An arginine on a helix of the Holliday junction resolvase from TACK group archaea was the hub of this site, touched by all three heavy-chain loops of the starting antibody Fv. Nothing was tested at the bench: the structures and every change in binding were computed.

Target sequence: MSRGYVRGRYAEERLVAKLLTAGWIACRTPMSGGAAQVDVEAIKPSERRLALIEVKSTLKSSITIPVDSLEKMRARFESWYKHMMRDDWRVEYVLAVLWRVKGGRGFWTLKDIRGYVEQAKPLTARRDDKEWTWRP

Starting Fv: VH: EVTLKESGPALVKPTQTLTLTCTFSGFSFSTSSVSLGWIRQPPGKALEWLANIYYNDDKAYNPSLKNRLTISKDTSKNQVVLTMTNMDPVDTATYYCARRSFFGLVVWGQGTMVTVSS VL: DIQMTQSPSSLSASVGDRVTITCLASEDIRNYLAWYQQKPGKAPKLLIYAADDLQSGVPSRFSGSGSGTDYTLTISSLQPEDFATYYCQQYRRVPLTFGGGTKVEIK

Here is the predicted structure of the unmutated complex.
């Protein structure tokens, strides 16, 4: 297994554990491929919420999410959920970044990126952005 | 039941700033992952999208209107406000607000006619 | 910007006729396309979303088809209440753009 895959899997597993603790039903997407892809999908029925989540793990202070990744998230909703979701559900596209530190645990930032996904615009996430808050 | 109602002046002079308010009921930005948009239609002409605002305050504007547009929301009043500067007679139109779902613009207001003339 | 070219601009048909309206996008819109019906003096009403999905409460005589850049709205058996102007709209990316409209007149 490549080191990038192992780091990505670890970050996804940590995020799933956080979501389960917060009352979500969540899992990693077990297979990747094709144009309809997210890293983690989660449902919180008590709040009528669906979260489709892209997960990144980095030592850098910023990371750019290309439009192709955003379009894959949108396609995941269209292919798997649009016929099952009522209009009163909250469907949220989430970017979850684990900002790693050498010799430390790091920390998460979670951002609702619905507008970027639906506008097909790339975004750059920065470790110190105050606007990057999504609440599980 | 979701409802939307546009309000604002029926007559605006050229160069003035138009302020339109969309007052809504049946949902809240604090509990919904929705967006509202503004669309206009000149008499006898096609629809033109102006702007969207999302629950998380993400915004988009029609670039053809060259920074004339500002959209904002007031969640405590259930309102979305569109401001359009430097009005011109070509901006004469019916202005609609509409609630966007994942399935399109499902709920529209009745529209408000704005005439721009001296 | 994605331009939407809608044809015809107007048509006349008899009750019971099959009516077809086309919408061409200047680039691939990946089925992010909606159809609206607008009657005189009224706000538009959503008929079709995602190119071929019928909105709740819309009669089954309306259908959508197409992919890529080419899309079609079909009314299988025109009814008197279908007198209206029809618009397509792409929502793949901003600016969100509408077709020029097709006025359907019933004889």
């Amino acid at each position: 297994m490549s080191r990038g895959y192992v780091r990505g899997r670890y970050a996804e597993e940590r995020l799933v554990a956080k979501l389960l603790t917060a009352g979500w039903i969540a899992c990693r997407t077990p297979m990747s491929g094709g144009a309809a892809q997210v890293d983690v999908e989660a449902i919180k029925p008590s709040e009528r919420r669906l979260a489709l989540i892209e997960v990144k793990s980095t030592l850098k202070s910023s990371i750019t999410i290309p439009v192709d990744s955003l379009e894959k998230m949108r396609a995941r909703f269209e292919s798997w959920y649009k016929h099952m979701m009522r209009d009163d559900w909250r469907v949220e596209y989430v970017l979850a970044v684990l900002w790693r530190v050498k010799g430390g645990r790091g920390f998460w930032t979670l951002k609702d990126i619905r507008g970027y996904v639906e506008q097909a615009k790339p975004l750059t996430a920065r470790r110190d952005d105050k606007e990057w808050t999504w609440r599980p | 039941e979701v409802t939307l109602k546009e309000s604002g002046p029926a007559l605006v002079k050229p160069t003035q700033t138009l302020t339109l308010t969309c007052t809504f009921s049946g949902f809240s930005f604090s509990t919904s992952s929705v967006s509202l948009g503004w669309i206009r239609q000149p008499p006898g002409k096609a629809l033109e999208w102006l702007a969207n605002i999302y629950y998380n305050d993400d915004k988009a504007y029609n670039p053809s209107l060259k920074n004339r547009l500002t959209i904002s929301k007031d969640t405590s009043k259930n309102q979305v406000v569109l401001t359009m500067t430097n009005m011109d007679p070509v901006d004469t139109a019916t202005y609609y607000c509409a609630r966007r779902s994942f399935f399109g613009l499902v709920v529209w207001g009745q529209g408000t006619m704005v005439t721009v003339s001296s | 910007d994605i331009q939407m070219t809608q044809s015809p601009s107007s048509l006349s048909a008899s009750v019971g006729d099959r009516v077809t309206i086309t919408c061409l996008a200047s680039e691939d819109i990946r089925n992010y396309l909606a159809w609206y019906q607008q009657k005189p003096g009224k706000a538009p009403k959503l008929l079709i979303y995602a190119a071929d999905d019928l909105q709740s409460g819309v009669p089954s005589r309306f259908s959508g088809s197409g992919s890529g850049t080419d899309y079609t709205l079909t009314i299988s058996s025109l009814q008197p209440e279908d007198f209206a102007t029809y618009y397509c709209q792409q929502y793949r990316r901003v600016p969100l753009t509408f077709g020029g409209g097709t006025k359907v007149e019933i004889k």

Binder residues carry H: or L: for the heavy or light chain, and target residues, such as that arginine, Arg114, have no prefix. Numbering runs sequentially along each chain.

Trial 1 changed L:leucine 96 to tryptophan in CDR-L3, where the leucine had no lasting contact with the target. The result was a better predicted binder and became the best design so far. The indole lay against Glu118, probably spanning a gap too wide for leucine.

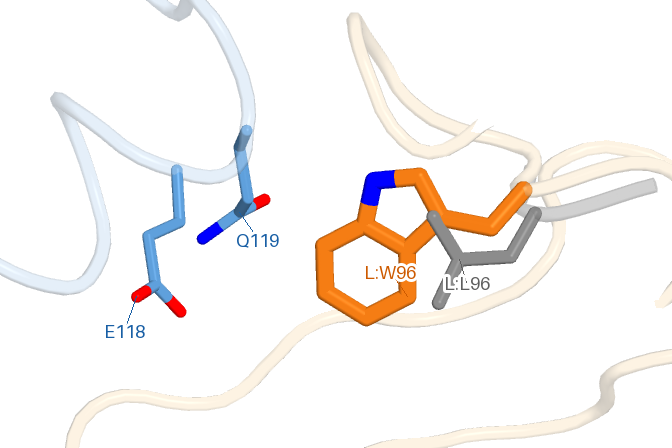
L:leucine 96 to tryptophan, with the old side chain gray, the new one orange, and target residues Glu118 and Gln119 blue. Here and below, any dashes link polar atoms that lie close in one sampled model; the text counts only contacts that most of the models share.

Trial 2 combined H:threonine 31 to tyrosine, H:phenylalanine 103 to tryptophan and L:arginine 93 to asparagine. The threonine had grazed Arg90, the phenylalanine rested on Asp87, and the arginine brushed Gln119 and Ala120. This was a far poorer predicted binder. H:Tyr31 packed against Arg90, H:Trp103 added Phe77 and Met85, and L:Asn93 stayed peripheral, so the contacts did not explain the loss.

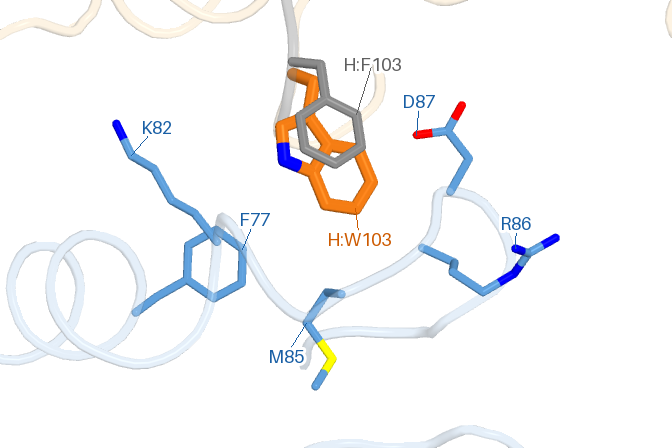
H:phenylalanine 103 to tryptophan, near Phe77, Met85 and Asp87.

Trial 3 paired H:serine 32 to glutamate with H:tyrosine 54 to histidine. The serine had skimmed Arg90, while the CDR-H2 tyrosine covered Arg114, Gly115 and Glu118 and hydrogen-bonded to Glu118. A far poorer predicted binder resulted. It could not be placed reliably on the target, perhaps for want of the tyrosine.

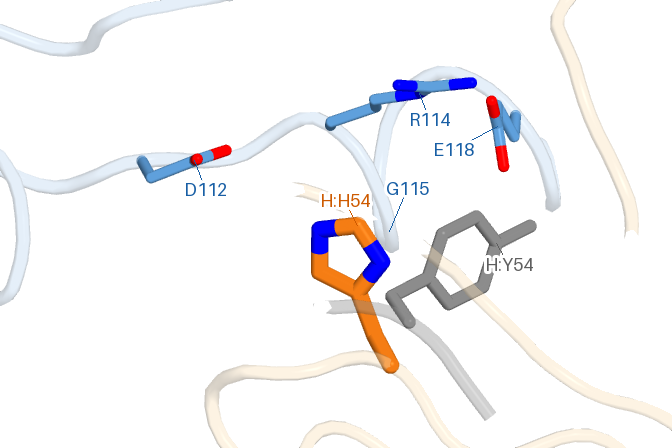
H:tyrosine 54 to histidine, with Asp112, Arg114, Gly115 and Glu118.

Trial 4 changed H:asparagine 56 to histidine, H:phenylalanine 102 to valine and L:arginine 92 to tyrosine. The asparagine had contacted Asp112 and Trp132, the phenylalanine sat among Phe77, Val91, Tyr93 and Arg114, and the arginine formed a salt bridge with Glu71. Together they made a poorer predicted binder. H:His56 still held Asp112, but H:Val102 missed Tyr93 and L:Tyr92 gave Glu71 a neutral hydrogen bond. Reduced packing or the lost charge pair may have been responsible.

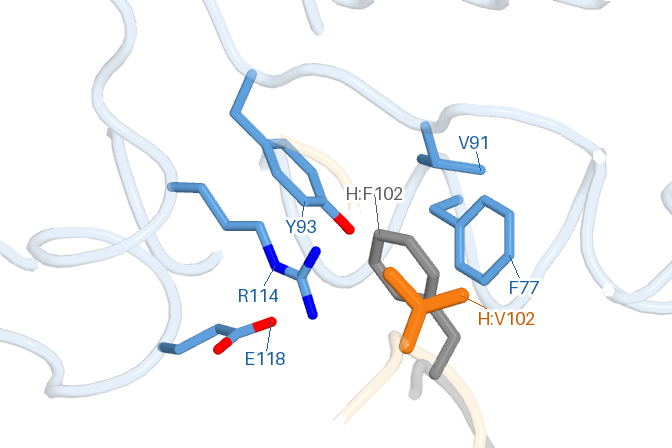
H:phenylalanine 102 to valine, among Phe77, Val91, Tyr93 and Arg114.

In trial 5, H:serine 32 to tyrosine accompanied H:phenylalanine 103 to tyrosine, replacing residues beside Arg90 and Asp87 respectively. Predicted binding was about the same. H:Tyr32 hardly reached Arg90, and H:Tyr103 added a hydrogen bond to the Met85 backbone, which perhaps only replaced one to water.

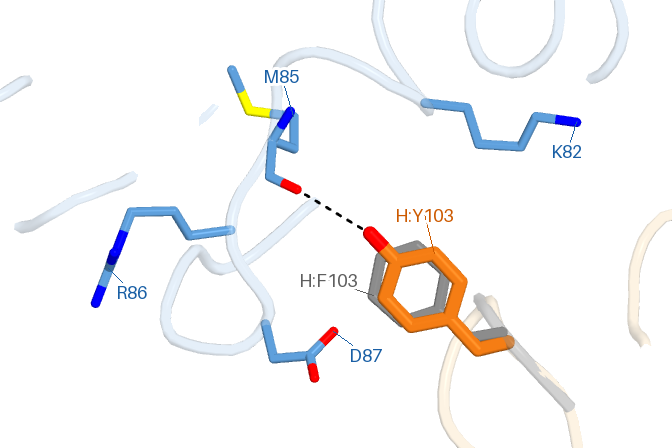
H:phenylalanine 103 to tyrosine, beside Met85 and Asp87.

Trial 6 changed only H:serine 32 to arginine, at the fringe of Arg90. It gave a comparable predicted binder. Even this long side chain merely grazed Arg90, suggesting that it lay mostly outside the interface.

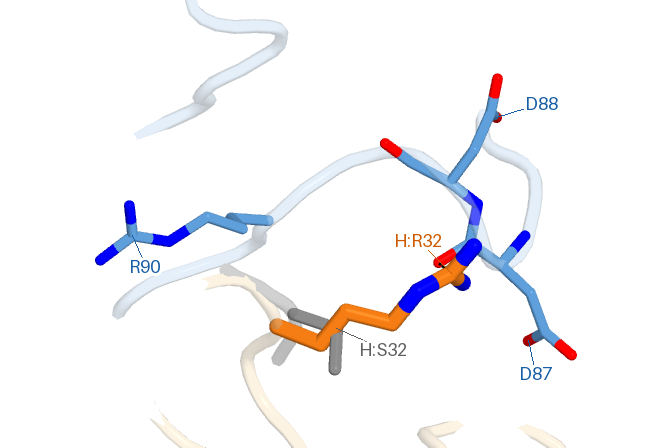
H:serine 32 to arginine, near Asp87, Asp88 and Arg90.

Trial 7 brought together H:asparagine 56 to valine, H:phenylalanine 102 to tyrosine and L:arginine 30 to lysine. The old residues had engaged Asp112 and Trp132, the Phe77 patch, and Glu71 respectively. The variant was neither a better nor a poorer predicted binder. H:Val56 lost the asparagine's hydrogen bonds, H:Tyr102 gained one to the Val91 backbone, and L:Lys30 preserved a salt bridge to Glu71. Gains and losses may have cancelled.

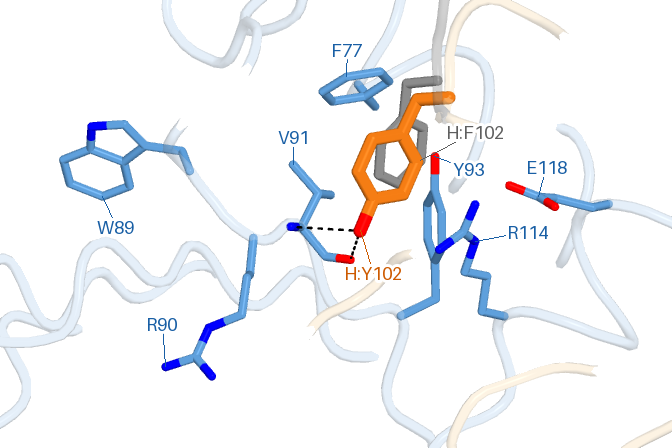
H:phenylalanine 102 to tyrosine, with Phe77, Val91 and Arg114.

Trial 8 combined H:asparagine 56 to histidine by Asp112 and Trp132, H:phenylalanine 103 to tyrosine by Asp87, and L:aspartate 53 to serine in CDR-L2, where the aspartate had paired with Lys82. The design was a poorer predicted binder. H:His56 kept Asp112 without Trp132, H:Tyr103 added Phe77, and L:Ser53 only brushed His83. The missing salt bridge was a plausible cause, although the histidine was also present in trial 4.

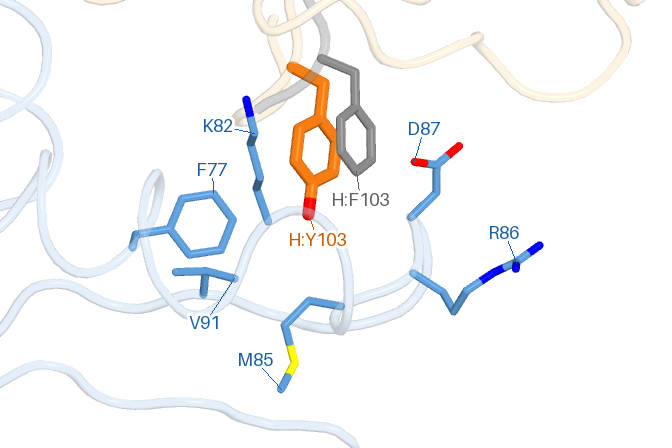
H:phenylalanine 103 to tyrosine, near Phe77, Lys82 and Asp87.

Trial 9 changed H:arginine 100 to tryptophan in CDR-H3. The arginine had formed a salt bridge with Glu118 while lying near the similarly charged Arg74. On its own, this mutation produced a poorer predicted binder. The tryptophan scarcely met Glu118, and L:Trp96 lost its packing there too. Leaving that glutamate less engaged apparently outweighed any relief from repulsion.

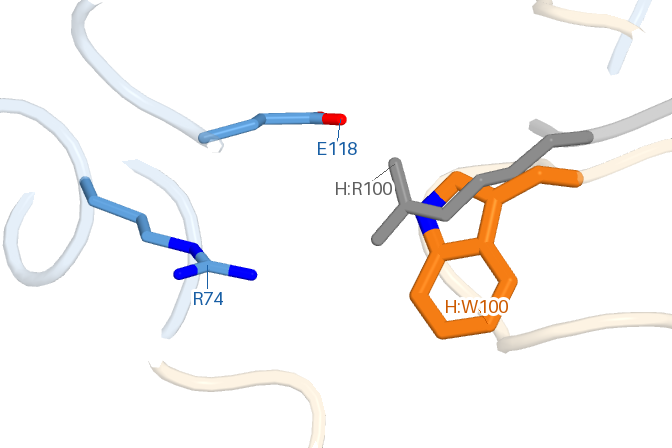
H:arginine 100 to tryptophan, with Arg74 and Glu118.

Trial 10 joined H:threonine 31 to tryptophan, at the edge of Arg90, with L:arginine 92 to histidine, where the arginine had held Glu71 and the Arg74 backbone. Out came a far poorer predicted binder. H:Trp31 leaned on Arg90, but L:His92 kept neither bond. That loss was a likely contributor, though a bulky ring at H:31 had also featured in trial 2.

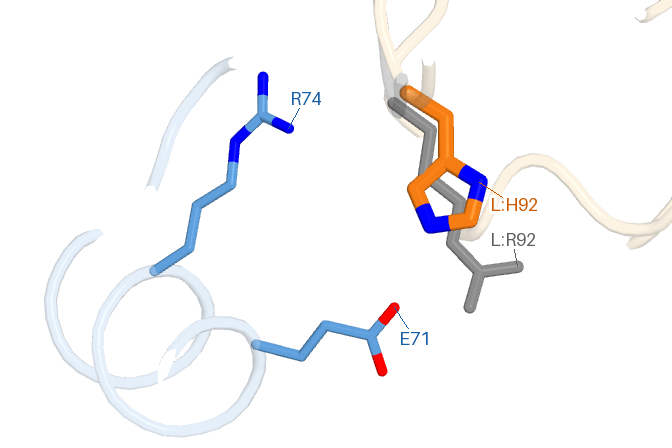
L:arginine 92 to histidine, beside Glu71 and Arg74.

Trial 11 changed H:arginine 100 to glutamine and returned L:tryptophan 96 to leucine. Both old residues had touched Glu118. The pair yielded a far poorer predicted binder. Neither replacement made steady contact with the target, again suggesting that Glu118 needed partners.

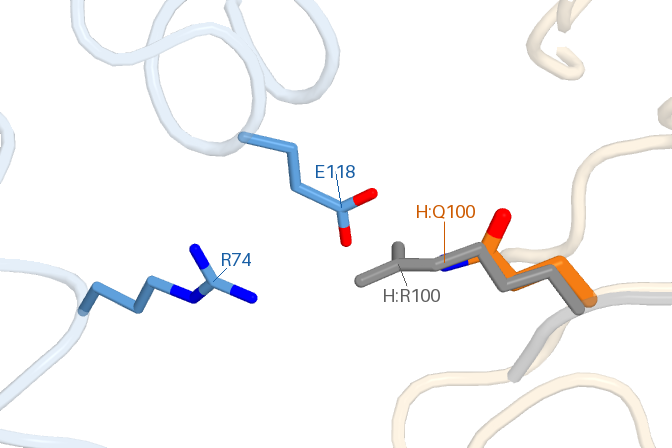
H:arginine 100 to glutamine, with Arg74 and Glu118.

Trial 12 combined H:serine 33 to tryptophan, L:tyrosine 32 to glutamine and L:aspartate 53 to leucine. The serine had hydrogen-bonded to Arg114 and the Val91 backbone, the tyrosine lay on Arg74 and Glu78, and the aspartate paired with Lys82. This variant was a far poorer predicted binder, with no dependable position on the target. An indole may have crowded the serine's niche, but any of the mutations could have contributed.

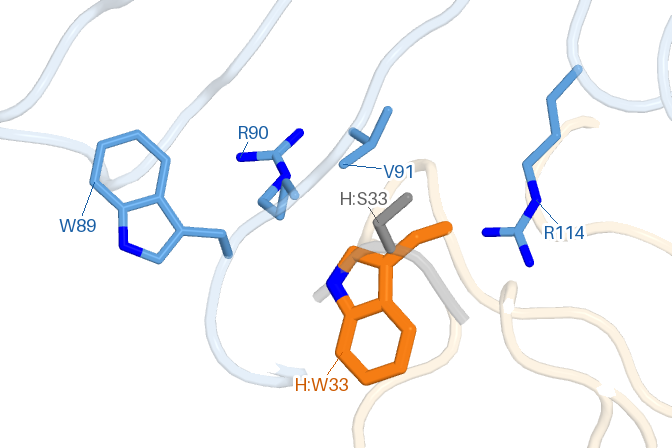
H:serine 33 to tryptophan, near Arg90, Val91 and Arg114.

Trial 13 isolated H:tyrosine 54 to histidine, replacing the ring that spanned Arg114, Gly115 and Glu118. That was enough to make a far poorer predicted binder, whose placement was uncertain. The shorter histidine probably could not both cover the helix at Gly115 and reach Glu118.

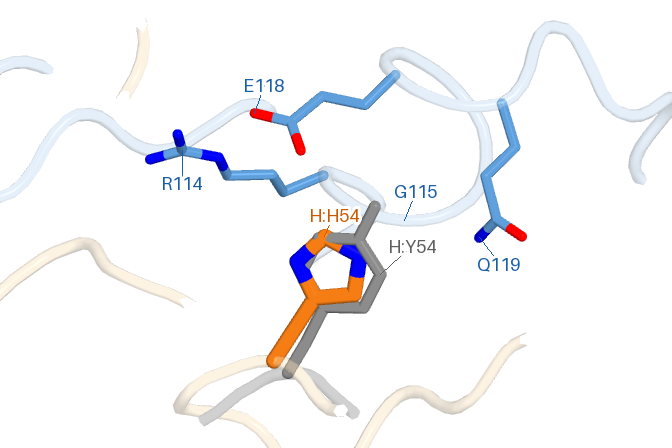
H:tyrosine 54 to histidine, with Arg114, Gly115, Glu118 and Gln119.

Trial 14 paired H:serine 101 to tyrosine with L:valine 94 to serine. The old serine had only brushed Asp87 and Arg114, and the valine rested on Gln119. A better predicted binder emerged, and both mutations joined L:Trp96 in the best design so far. H:Tyr101 lay against Arg86 and Asp87 and hydrogen-bonded to the Arg86 and Trp89 backbones, while L:Ser94 added a backbone-to-backbone hydrogen bond with Gln119. Either could have supplied the gain by satisfying exposed main-chain groups.

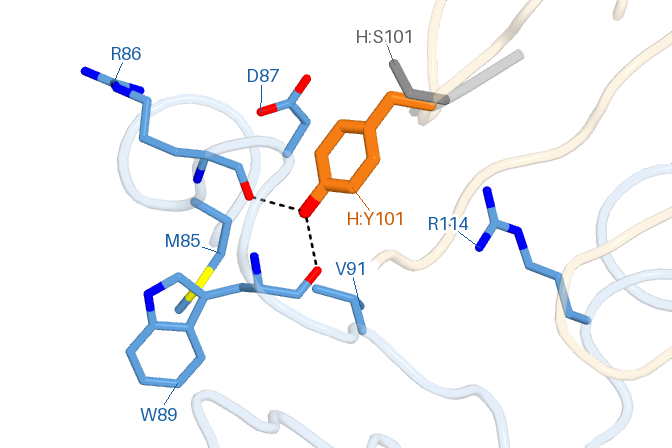
H:serine 101 to tyrosine, near Arg86, Asp87, Trp89 and Arg114.

Trial 15 changed L:arginine 30 to lysine in CDR-L1, where the arginine by then hardly reached Glu71. Predicted binding held level. The lysine made a salt bridge with Glu71, perhaps adding little because L:Arg92 already supplied one.

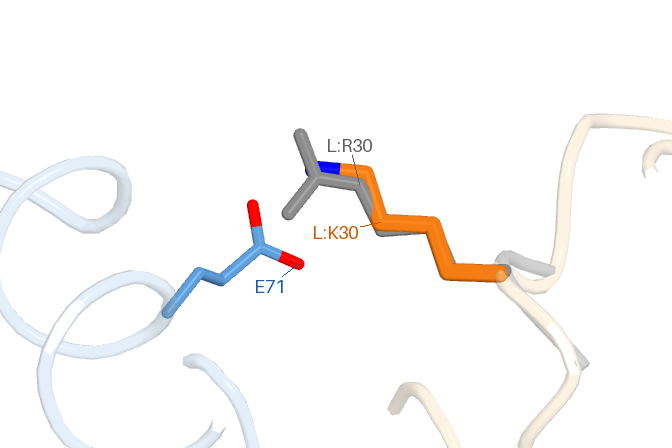
L:arginine 30 to lysine, beside Glu71.

Trial 16 combined H:serine 30 to asparagine, H:tyrosine 101 to alanine and L:arginine 92 to lysine. The serine's backbone had bonded to Arg90, the tyrosine held the loop around Asp87, and the arginine engaged Glu71 and Arg74. The outcome was a poorer predicted binder. H:Asn30 and H:Ala101 made only glancing contacts, and L:Lys92 kept the Arg74 bond but, despite its charge, lost Glu71. Each loss may have counted.

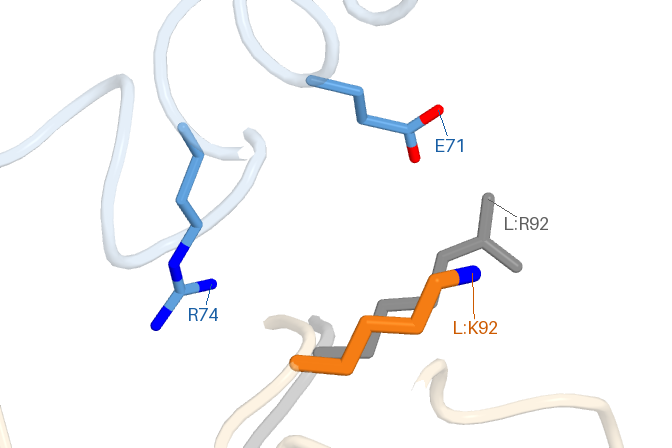
L:arginine 92 to lysine, with Glu71 and Arg74.

Trial 17 changed H:serine 33 to asparagine, H:aspartate 58 to phenylalanine and H:arginine 100 to tryptophan. The serine had bonded to Val91 and Arg114, the aspartate touched Gly115 near the negative Asp112, and the arginine paired with Glu118 near Arg74. This combination was a better predicted binder and was kept. H:Asn33 added a hydrogen bond to Arg114, H:Phe58 packed against Gly115, Tyr116 and Trp132, and H:Trp100, unlike in trial 9, hydrogen-bonded to Glu118. Aromatic packing and less charge repulsion may have helped, though no mutation could be credited alone.

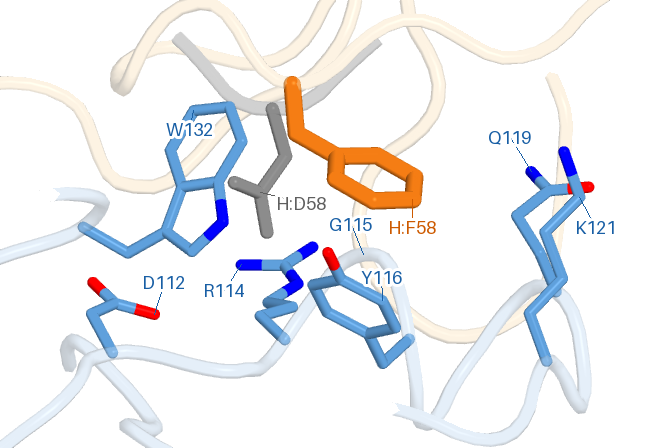
H:aspartate 58 to phenylalanine, near Asp112, Gly115, Tyr116 and Trp132.

The best design overall carried the mutations of trials 1, 14 and 17: H:Asn33, H:Phe58, H:Trp100, H:Tyr101, L:Ser94 and L:Trp96. It was a far better predicted binder than the start, with a confidently modelled interface.

Final Fv: VH: EVTLKESGPALVKPTQTLTLTCTFSGFSFSTSNVSLGWIRQPPGKALEWLANIYYNDFKAYNPSLKNRLTISKDTSKNQVVLTMTNMDPVDTATYYCARWYFFGLVVWGQGTMVTVSS VL: DIQMTQSPSSLSASVGDRVTITCLASEDIRNYLAWYQQKPGKAPKLLIYAADDLQSGVPSRFSGSGSGTDYTLTISSLQPEDFATYYCQQYRRSPWTFGGGTKVEIK

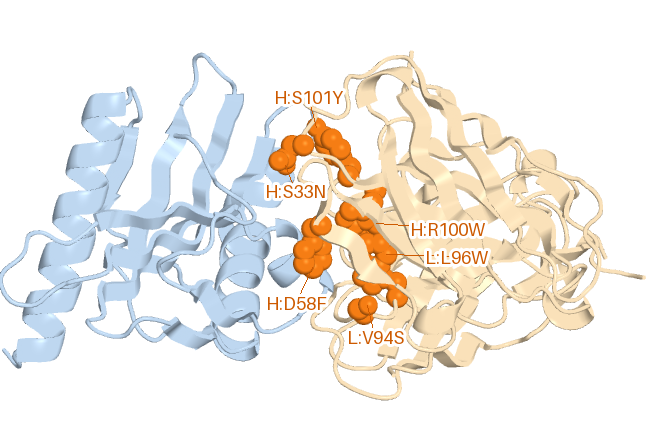
The final complex, with the target pale blue, the binder pale orange, and side chains that differ from the start as orange spheres.

For this target, the predictions favored aromatic side chains along the helix from Arg114 to Gln119. Single mutations supported tyrosine at H:54 and tryptophan at L:96, and H:100 appeared to need a hydrogen-bond donor that actually reached Glu118. Evidence from combinations favored a compact polar residue at H:33, phenylalanine at H:58, tyrosine at H:101, a ring at H:102 and serine at L:94, along with L:Arg92 opposite Glu71 and L:Asp53 opposite Lys82. The predictions argued against histidine at H:54 and, less certainly, against bulky rings at H:31 or H:33 and against breaking those light-chain salt bridges.